User: Here is the target, a plasmid stabilization system protein from Chloroflexota, possibly just one domain: MRPSRRYRFIFAPVTREHLAAIDRQYHGLIRDVLETQLRFEPLVAVRNRQPLKRPILGAEWKIRFGPGNRFRVFYRVDEGEGSVYILAIGEKRGNTLWIGGEEIVT

And the starting nanobody, numbered sequentially like the target: EVQLVESGGGLVQPGGSLRLSCAASGGTSSSYTTGWFRQAPGKEREFVAAISPKFGNTAYADSVKGRFTISADNSKNTAYLQMNSLKPEDTAVYYCAKEEFLEPTDWGQGTLVTVSS

Here is the predicted structure of the unmutated complex.
């Protein structure tokens, strides 16, 4: 049987500059992970996809992925609309999260 | 499929203002990010501003920050670009677009803005 729901992706405009701060060789990977992991089950918690304890830039969820588990996408879901809002895209450098070339204190 | 129609372009003197409109039909503007782009003669099309609904935000190209303001009226399925303090360098055909994955997928026909004394 088909999945019950396919979510729309809505990118916050600021994520353009967040992606620009990530090496272009990984942009395809980011797109693929969003498509395979957030398209149908954005609200299902698994090891690499979890709700946030505190909102980050309006996001309520994050997904971790990529080489060394270094990439993060922060998102929020509107169940009524069937939309996943992509609100920030970052990467870990050591223990530090960077979004758009800015260090984020967590 | 979304159909986009720009309006509000024209001839204006340096320092003047214009407001562009992007009316959408065949879709709901509250379900996607709308961007404004422009193309000056002999140049590549460039990003100007974008707005997303609800939990999203706005963003602007550095060259227009503080002078241009993007807004939306979702009840009218319309986005607006308020352009103030216009300069000759702002002369271009302005396009609105629906974006998916931060890439334009549907374009309007464009509206010409000429800033000249």
């Amino acid at each position: 049987m088909r999945p019950s729901r396919r979510y729309r992706f809505i990118f916050a405009p600021v994520t353009r500059e967040h992606l620009a701060a990530i090496d272009r060789q990984y942009h395809g990977l980011i797109r693929d992970v969003l498509e395979t992991q957030l398209r149908f089950e954005p609200l299902v918690a698994v090891r690499n996809r979890q709700p946030l304890k505190r909102p980050i830039l309006g996001a309520e969820w994050k997904i971790r992925f990529g080489p060394g588990n270094r990439f993060r996408v922060f998102y929020r879901v509107d169940e009524g609309e069937g939309s996943v809002y992509i609100l920030a895209i970052g990467e870990k450098r050591g223990n530090t999260l960077w979004i758009g070339g800015e260090e984020i204190v967590t | 499929e979304v159909q986009l129609v720009e309006s509000g372009g024209g001839l204006v003197q340096p320092g003047g203002s214009l407001r562009l409109s992007c009316a959408a039909s065949g879709g709901t503007s509250s379900s996607y990010t709308t961007g404004w782009f422009r193309q000056a003669p002999g140049k590549e099309r460039e990003f100007v501003a974008a707005i997303s609904p609800k939990f999203g935000n706005t963003a602007y190209a550095d060259s227009v920050k503080g002078r241009f303001t993007i807004s939306a009226d979702n009840s009218k399925n319309t986005a607006y670009l308020q352009m103030n303090s216009l300069k000759p360098e702002d002369t271009a055909v302005y396009y609105c677009a629906k974006e998916e994955f931060l890439e334009p997928t549907d374009w309007g026909q464009g509206t010409l803005v000429t800033v000249s004394s």

Where do they meet?

Advisor: The target's site includes strand residues Arg8 to Phe11, Arg76, Asp78, Tyr85 and Leu87, loop residues Ala12 and Glu81, and helical Pro13 to Arg16, Arg31 and Glu35. All structures and binding outcomes here are computed, not measured. Each step mutates the incumbent, the best nanobody so far, so mutated residues are the binder's and their contact partners the target's.

User: In CDR2, Ser52 rests on Pro13, while Asn57 grazes Ala12 and Pro13. Good or bad for binding: Ser52Asp with Asn57Ser?

Advisor: Very bad, by prediction. The contacts stay the same and don't explain it, though a charge beside nonpolar Pro13 may be costly.

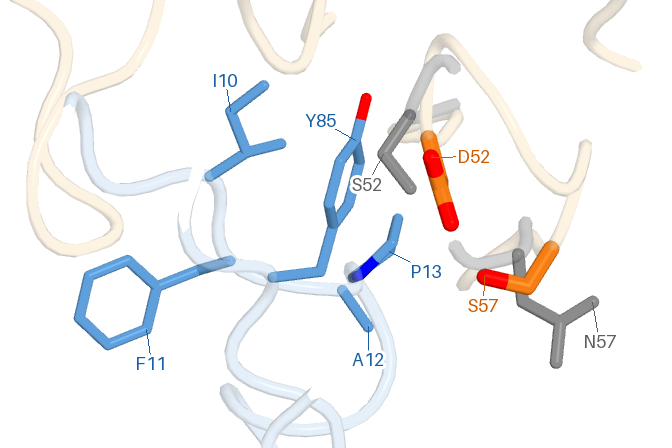
Ser52Asp and Asn57Ser near target Ala12 and Pro13, with old side chains gray, new ones orange and target residues blue. The close-ups each come from a single predicted structure, whose polar contacts are dashed; the text follows the consensus of the predictions, so the two can differ.

User: CDR1's Ser31 touches Arg8. CDR2's Lys54 lies against Tyr85 and forms salt bridges with Asp78 and Glu81. Is Ser31Asn plus Lys54Ile harmful or helpful?

Advisor: Very harmful, apparently: the model finds no reliable binding pose. Isoleucine cannot pair with those acids, a plausible cause.

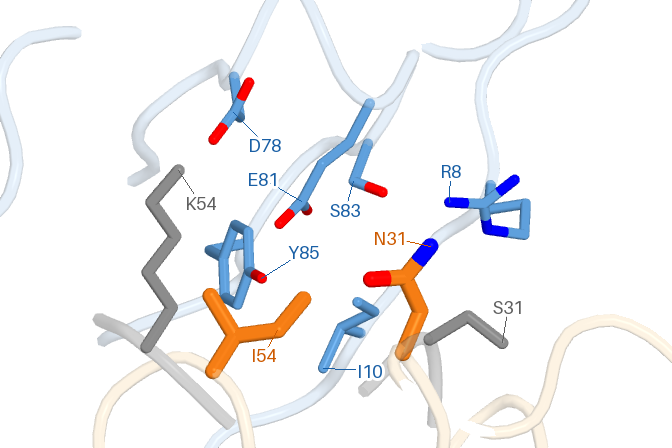
Lys54Ile and Ser31Asn, overlaid on the earlier pose, near target Arg8, Asp78 and Glu81.

User: CDR3's Phe101 nestles against Phe9, Phe11 and Arg31. Is binding preserved, improved or reduced following Phe101Asn, together with Ser52Asp beside Pro13?

Advisor: Sharply reduced, in the model. Asn101 keeps only Phe11, and Asp52 still meets Pro13. The binder's Lys54 loses Glu81, while its Lys65 pairs with Glu17. Losing the ring probably hurts, but Asp52 could too.

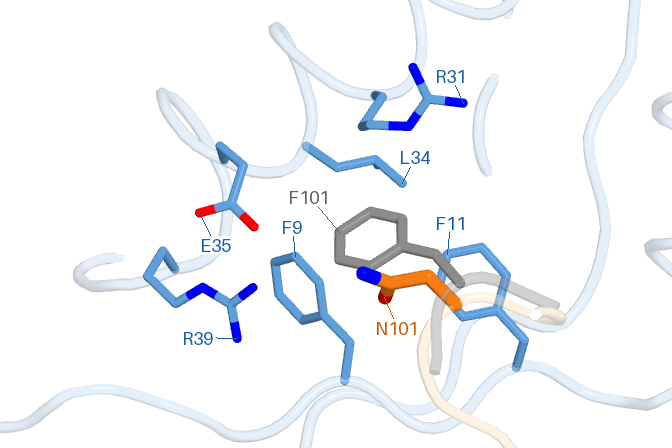
Phe101Asn beside target Phe9, Phe11 and Arg31.

User: Next to that same Phe101, Leu102 touches Phe11, Thr15 and Arg16, with a backbone hydrogen bond to Arg16. Would a Phe101Tyr, Leu102Pro variant beat the incumbent?

Advisor: Probably not; it is predicted to fall far short, with no trustworthy pose. Proline restricts the backbone and lacks an amide hydrogen, so it may disrupt the Arg16 contact.

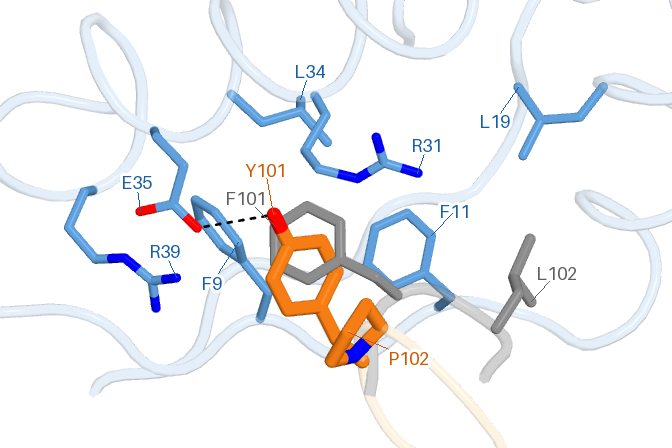
Phe101Tyr and Leu102Pro near target Phe9, Phe11 and Arg31.

User: CDR1's Thr33 hydrogen-bonds to Phe11's backbone, and Ser52 sits on Pro13. Good or bad: Thr33Leu with Ser52Asn?

Advisor: Very bad, the prediction says, and the docking becomes uncertain. Leucine has no hydroxyl to offer that backbone, which may be the reason.

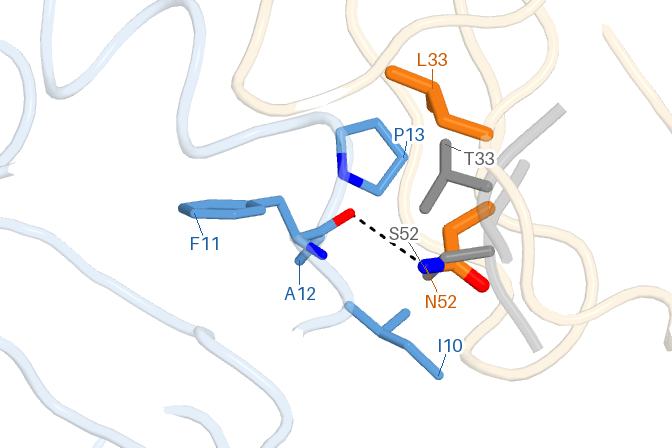
Thr33Leu and Ser52Asn near target Phe11 and Pro13.

User: Ser31 still touches Arg8, and Phe101 meets Phe9, Phe11 and Arg31. Is combining Ser31Asn and Phe101Tyr harmful or helpful?

Advisor: Helpful, apparently, and this becomes the incumbent. Asn31 adds a hydrogen bond to Arg8, while Tyr101 keeps the ring's contacts and adds one to Glu35. Either could supply the predicted gain. This also points to Lys54Ile and Leu102Pro as the earlier culprits.

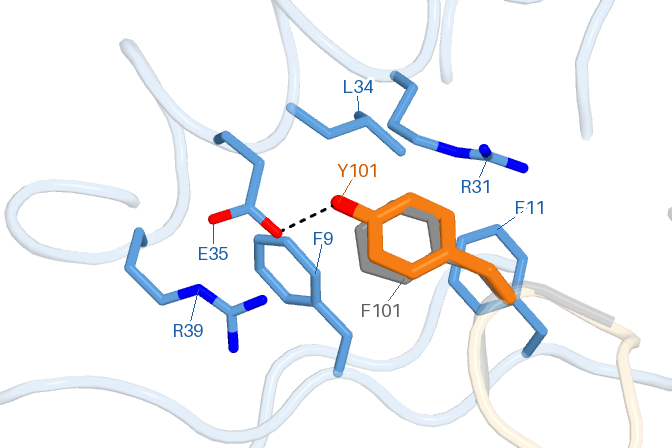
Phe101Tyr among target Phe9, Phe11, Arg31 and Glu35.

User: Asn57 now touches Val14 and hydrogen-bonds to its backbone, and Tyr101 holds Glu35. Is binding preserved, improved or reduced following Asn57Val and Tyr101Met?

Advisor: Greatly reduced, by prediction, with no convincing pose. Both polar groups and the ring disappear together, so any of these losses could matter.

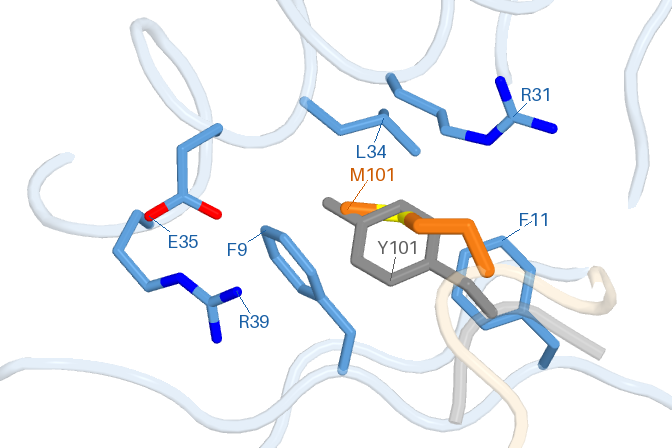
Tyr101Met near target Phe9, Phe11 and Glu35.

User: CDR1's Tyr32 just brushes Ile10, and CDR2's Phe55 leans on Arg76 and Tyr85. Would Tyr32Ala with Phe55Ile beat the incumbent?

Advisor: Probably not; it is expected to fall short. Ala32 still brushes Ile10, while Ile55 keeps Tyr85 but trades Arg76 for Ala12. The binder's Asn31 also shifts from Arg8 to Glu81. A flat ring may suit Arg76 better.

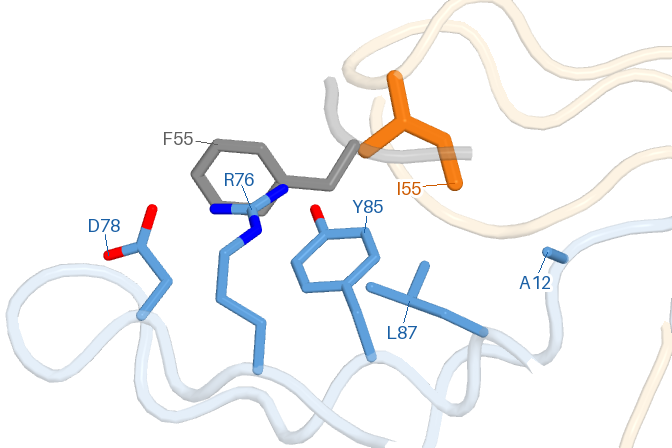
Phe55Ile among target Ala12, Arg76 and Tyr85.

User: Beside Asn57 and its bond to Val14, Thr58 hardly reaches Pro13. Good or bad: Asn57Ser with Thr58Ile?

Advisor: Very bad, as modelled. Ser57 settles on Pro13 without the Val14 bond, and Ile58 remains peripheral. The missing bond may contribute.

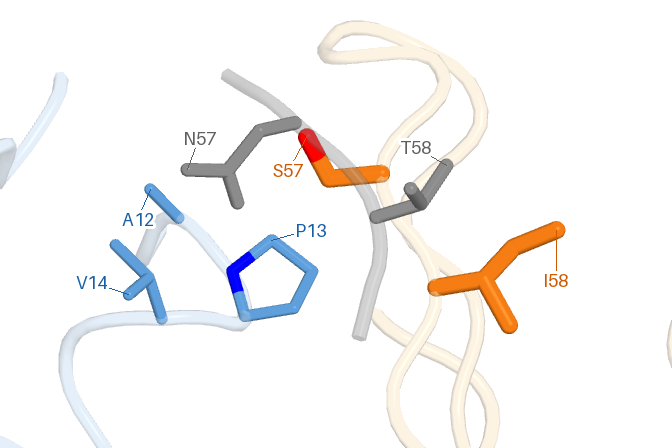
Asn57Ser and Thr58Ile near target Pro13 and Val14.

User: CDR2's Gly56 skims Ala12, Tyr85 and Leu87. Is Gly56Leu harmful or helpful when Asn57Met also replaces Val14's partner?

Advisor: Very harmful, apparently. In the model, Leu56 makes no lasting contact, and Met57 lies against Ala12 and Leu87 instead of Val14. Besides that lost bond, the loop may need glycine's flexibility.

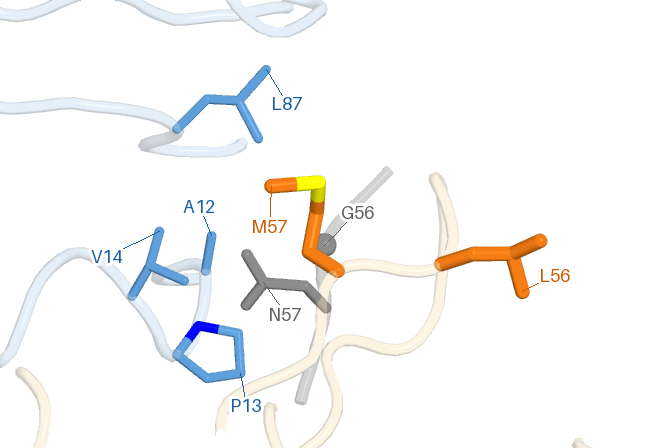
Gly56Leu and Asn57Met near target Ala12, Val14 and Leu87.

User: Tyr32 and Gly56 both touch the target only lightly. Is binding preserved, improved or reduced following Tyr32Arg and Gly56Lys?

Advisor: Predicted binding is much reduced. Arg32 presses against Arg8, the binder's Asn31 moves to Glu81, and Lys56 finds no stable partner. Repulsion between the arginines is plausible, as is another penalty for replacing glycine.

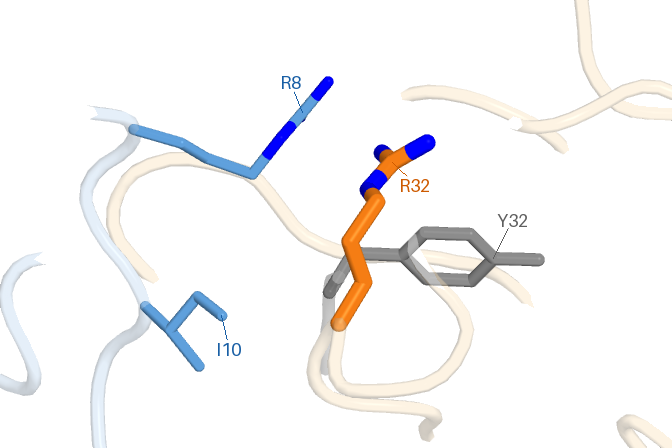
Tyr32Arg beside target Arg8 and Ile10.

User: Ser52 touches only Pro13, and Asn57 bonds to Val14. Would Ser52Leu with Asn57Ser beat the incumbent?

Advisor: Most likely, yes, and the prediction makes it the new incumbent. Leu52 spans Ile10, Ala12, Pro13 and Tyr85, while Ser57 touches Ala12 and keeps the Val14 bond. On the binder, Phe55 gains Leu87, Thr33 gains Pro13, Pro53 leaves Ile10, and Asn31 swaps Arg8 for Glu81. Since Ser57 also appears in losing pairs, leucine covering this hydrophobic patch is the likelier cause, though it is never tested alone.

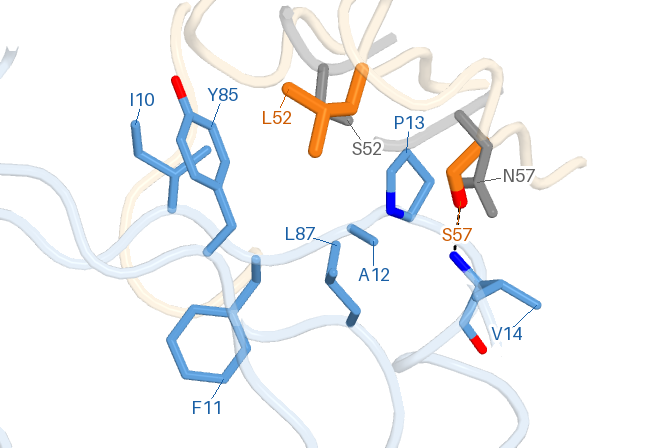
Ser52Leu and Asn57Ser among target Ile10, Ala12, Pro13, Val14 and Tyr85.

User: Phe55 now covers Arg76, Tyr85 and Leu87, and CDR2's Ala59 touches Pro13. Good or bad: Phe55Leu with Ala59Ile?

Advisor: Very bad, according to the model. Leu55 retains only Tyr85. Ile59 reaches Pro13, Val14 and Glu17, but the binder's Thr33 and Ala50 lose Pro13. The ring is probably missed, and extra bulk may displace neighbors.

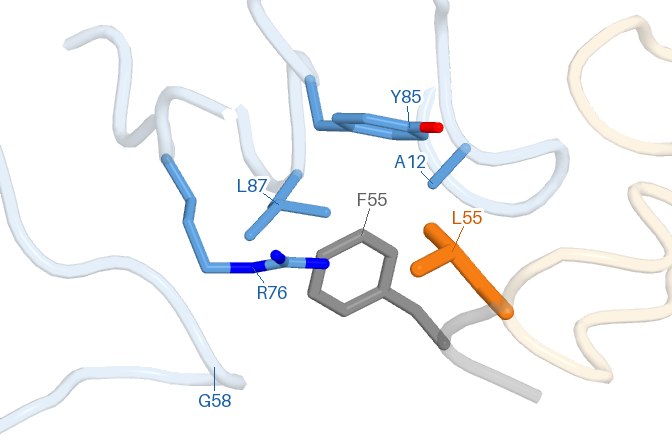
Phe55Leu near target Arg76, Tyr85 and Leu87.

User: Thr33 bonds to Phe11 and touches Pro13, while Leu102 holds Phe11 and Arg16. Is Thr33Trp plus Leu102Glu harmful or helpful?

Advisor: Very harmful, apparently; no dependable pose is predicted. Tryptophan may not fit threonine's space, and glutamate, though attractive to Arg16, is a poor partner for Phe11.

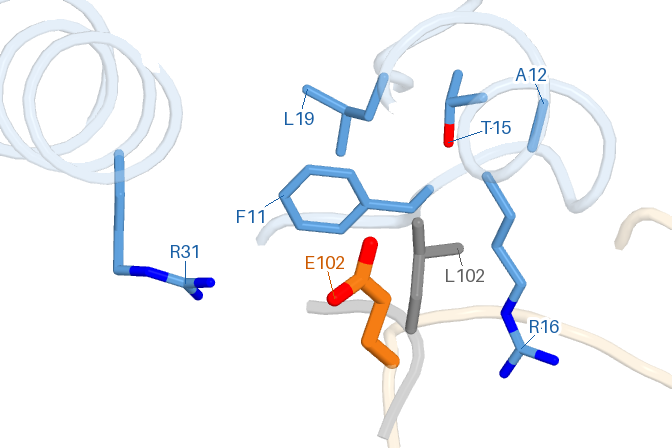
Leu102Glu near target Phe11 and Arg16.

User: CDR2's Ala50 sits on Pro13, and Ser57 touches Ala12 and bonds to Val14. Is binding preserved, improved or reduced following Ala50Pro and Ser57Thr?

Advisor: Reduced, by prediction. Pro50 keeps Pro13, and Thr57 touches Ala12 and Pro13 but drops the Val14 bond. That loss, or backbone strain from proline, could account for it.

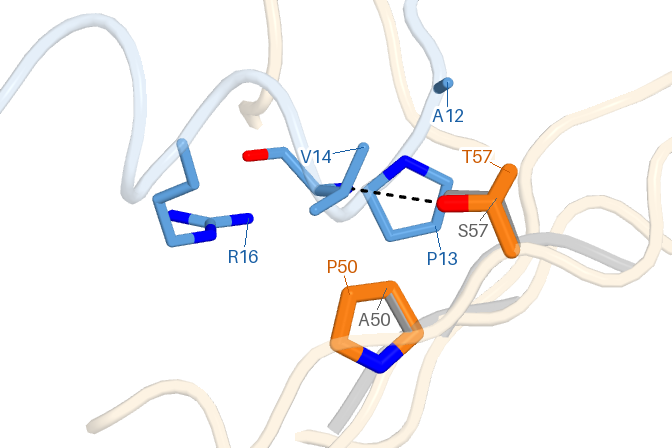
Ala50Pro and Ser57Thr near target Ala12, Pro13 and Val14.

User: Thr58 grazes Pro13 and Val14, and Leu102 still grips Phe11 and Arg16. Would Thr58Ile with Leu102Ile beat the incumbent?

Advisor: Probably not; the model puts it behind. Ile102 keeps leucine's contacts, backbone bond included, and Ile58 only grazes Pro13. Such small differences leave the drop unexplained.

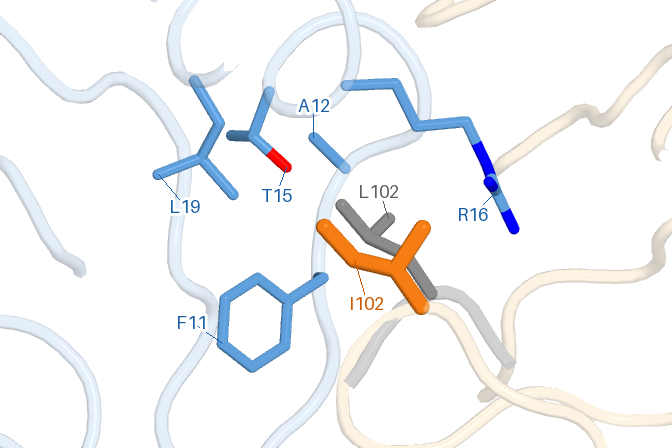
Leu102Ile beside target Phe11 and Arg16.

User: Back to Phe55, on Arg76, Tyr85 and Leu87, and Ala59, on Pro13. Good or bad: Phe55Leu with Ala59Asp?

Advisor: Very bad, as computed. Leu55 again keeps only Tyr85. Asp59 forms a salt bridge with Arg16 but sits close to negative Glu17, and the binder's Ser57 loses Ala12 and Val14. These costs seem to outweigh the bridge.

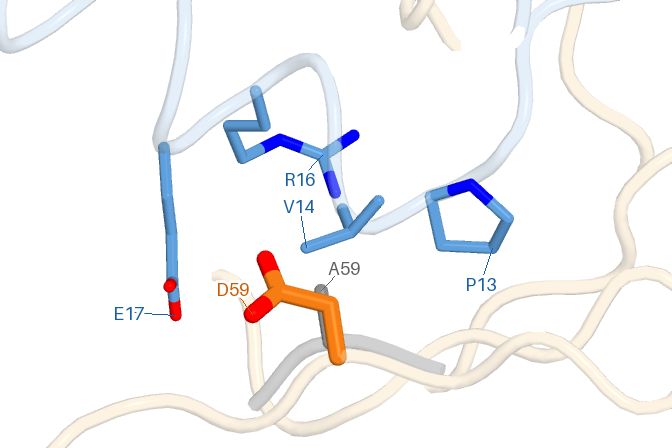
Ala59Asp near target Pro13, Arg16 and Glu17.

User: Leu52 spans its hydrophobic patch, and Tyr101 meets Phe9, Phe11, Arg31 and Glu35. Is Leu52Val plus Tyr101Thr harmful or helpful?

Advisor: Very harmful, apparently. Val52 keeps only Ile10 and Pro13, and Thr101 merely skims Phe11, Glu35 and Arg39. Both seem too short, and new modelled contacts elsewhere, including Leu102 with target Leu19, don't compensate.

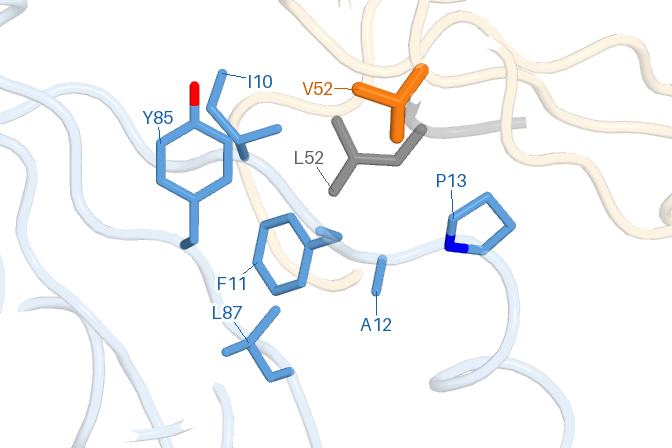
Leu52Val among target Ile10, Ala12, Pro13 and Tyr85.

User: With Leu52 on that patch and Thr58 at the edge of Pro13 and Val14, is binding preserved, improved or reduced following Leu52Thr and Thr58Tyr?

Advisor: Heavily reduced, the model predicts. Thr52 retains only Tyr85, Tyr58 scarcely meets Pro13, and the binder's Ser57 loses Ala12 and Val14. A smaller, more polar residue at 52 probably leaves the patch underfilled.

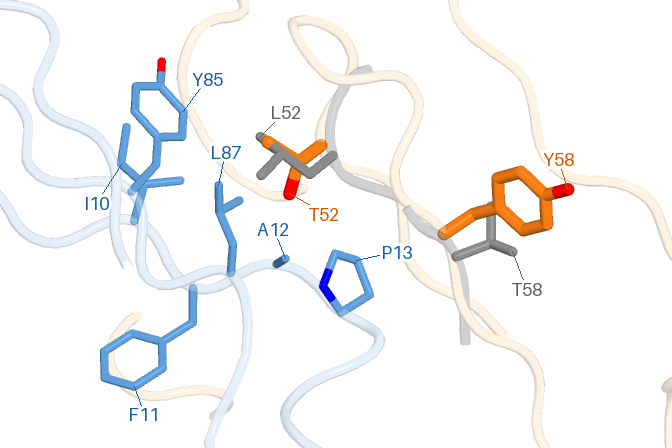
Leu52Thr and Thr58Tyr near target Ile10, Pro13 and Tyr85.

User: Which design comes out best?

Advisor: The one carrying Ser31Asn, Ser52Leu, Asn57Ser and Phe101Tyr, with a confidently modelled interface and predicted binding far better than the start's: EVQLVESGGGLVQPGGSLRLSCAASGGTSSNYTTGWFRQAPGKEREFVAAILPKFGSTAYADSVKGRFTISADNSKNTAYLQMNSLKPEDTAVYYCAKEEYLEPTDWGQGTLVTVSS

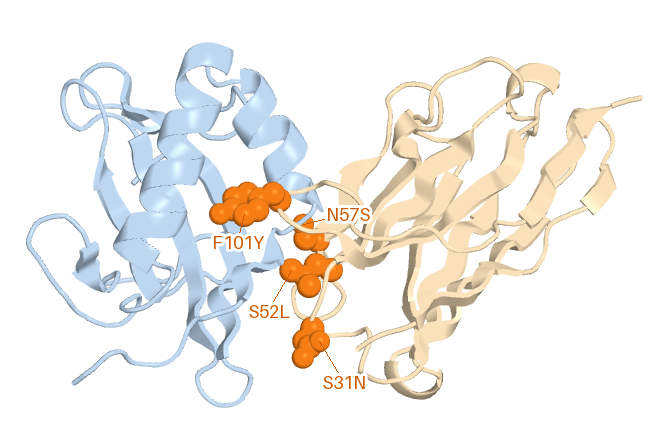
The final complex, target pale blue and binder pale orange, with side chains that differ from the start as orange spheres.

User: So what does this target want from a binder?

Advisor: The predictions favor hydrophobic cover at binder positions 52, 55, 101 and 102. That means leucine at 52 over the target's Ile10, Ala12, Pro13 and Tyr85, and phenylalanine at 55 against Arg76, Tyr85 and Leu87. Position 101 suits a ring against Phe9, Phe11 and Arg31, with tyrosine also reaching Glu35, and 102 suits leucine by Phe11 and Arg16.

Polar partners surround these. The binder's Thr33 and Ser57 bond to the target's backbone at Phe11 and Val14, its Lys54 pairs with Asp78 and Glu81, and its Glu99 pairs with Arg16.

Because mutations come in pairs, individual blame remains an inference. Still, the predictions favor keeping Ala50, Gly56, Thr58 and Ala59, and avoiding bulk at 33, short or charged residues at 52, proline at 102, positive charge beside the target's Arg8, and loss of either ring at 55 or 101.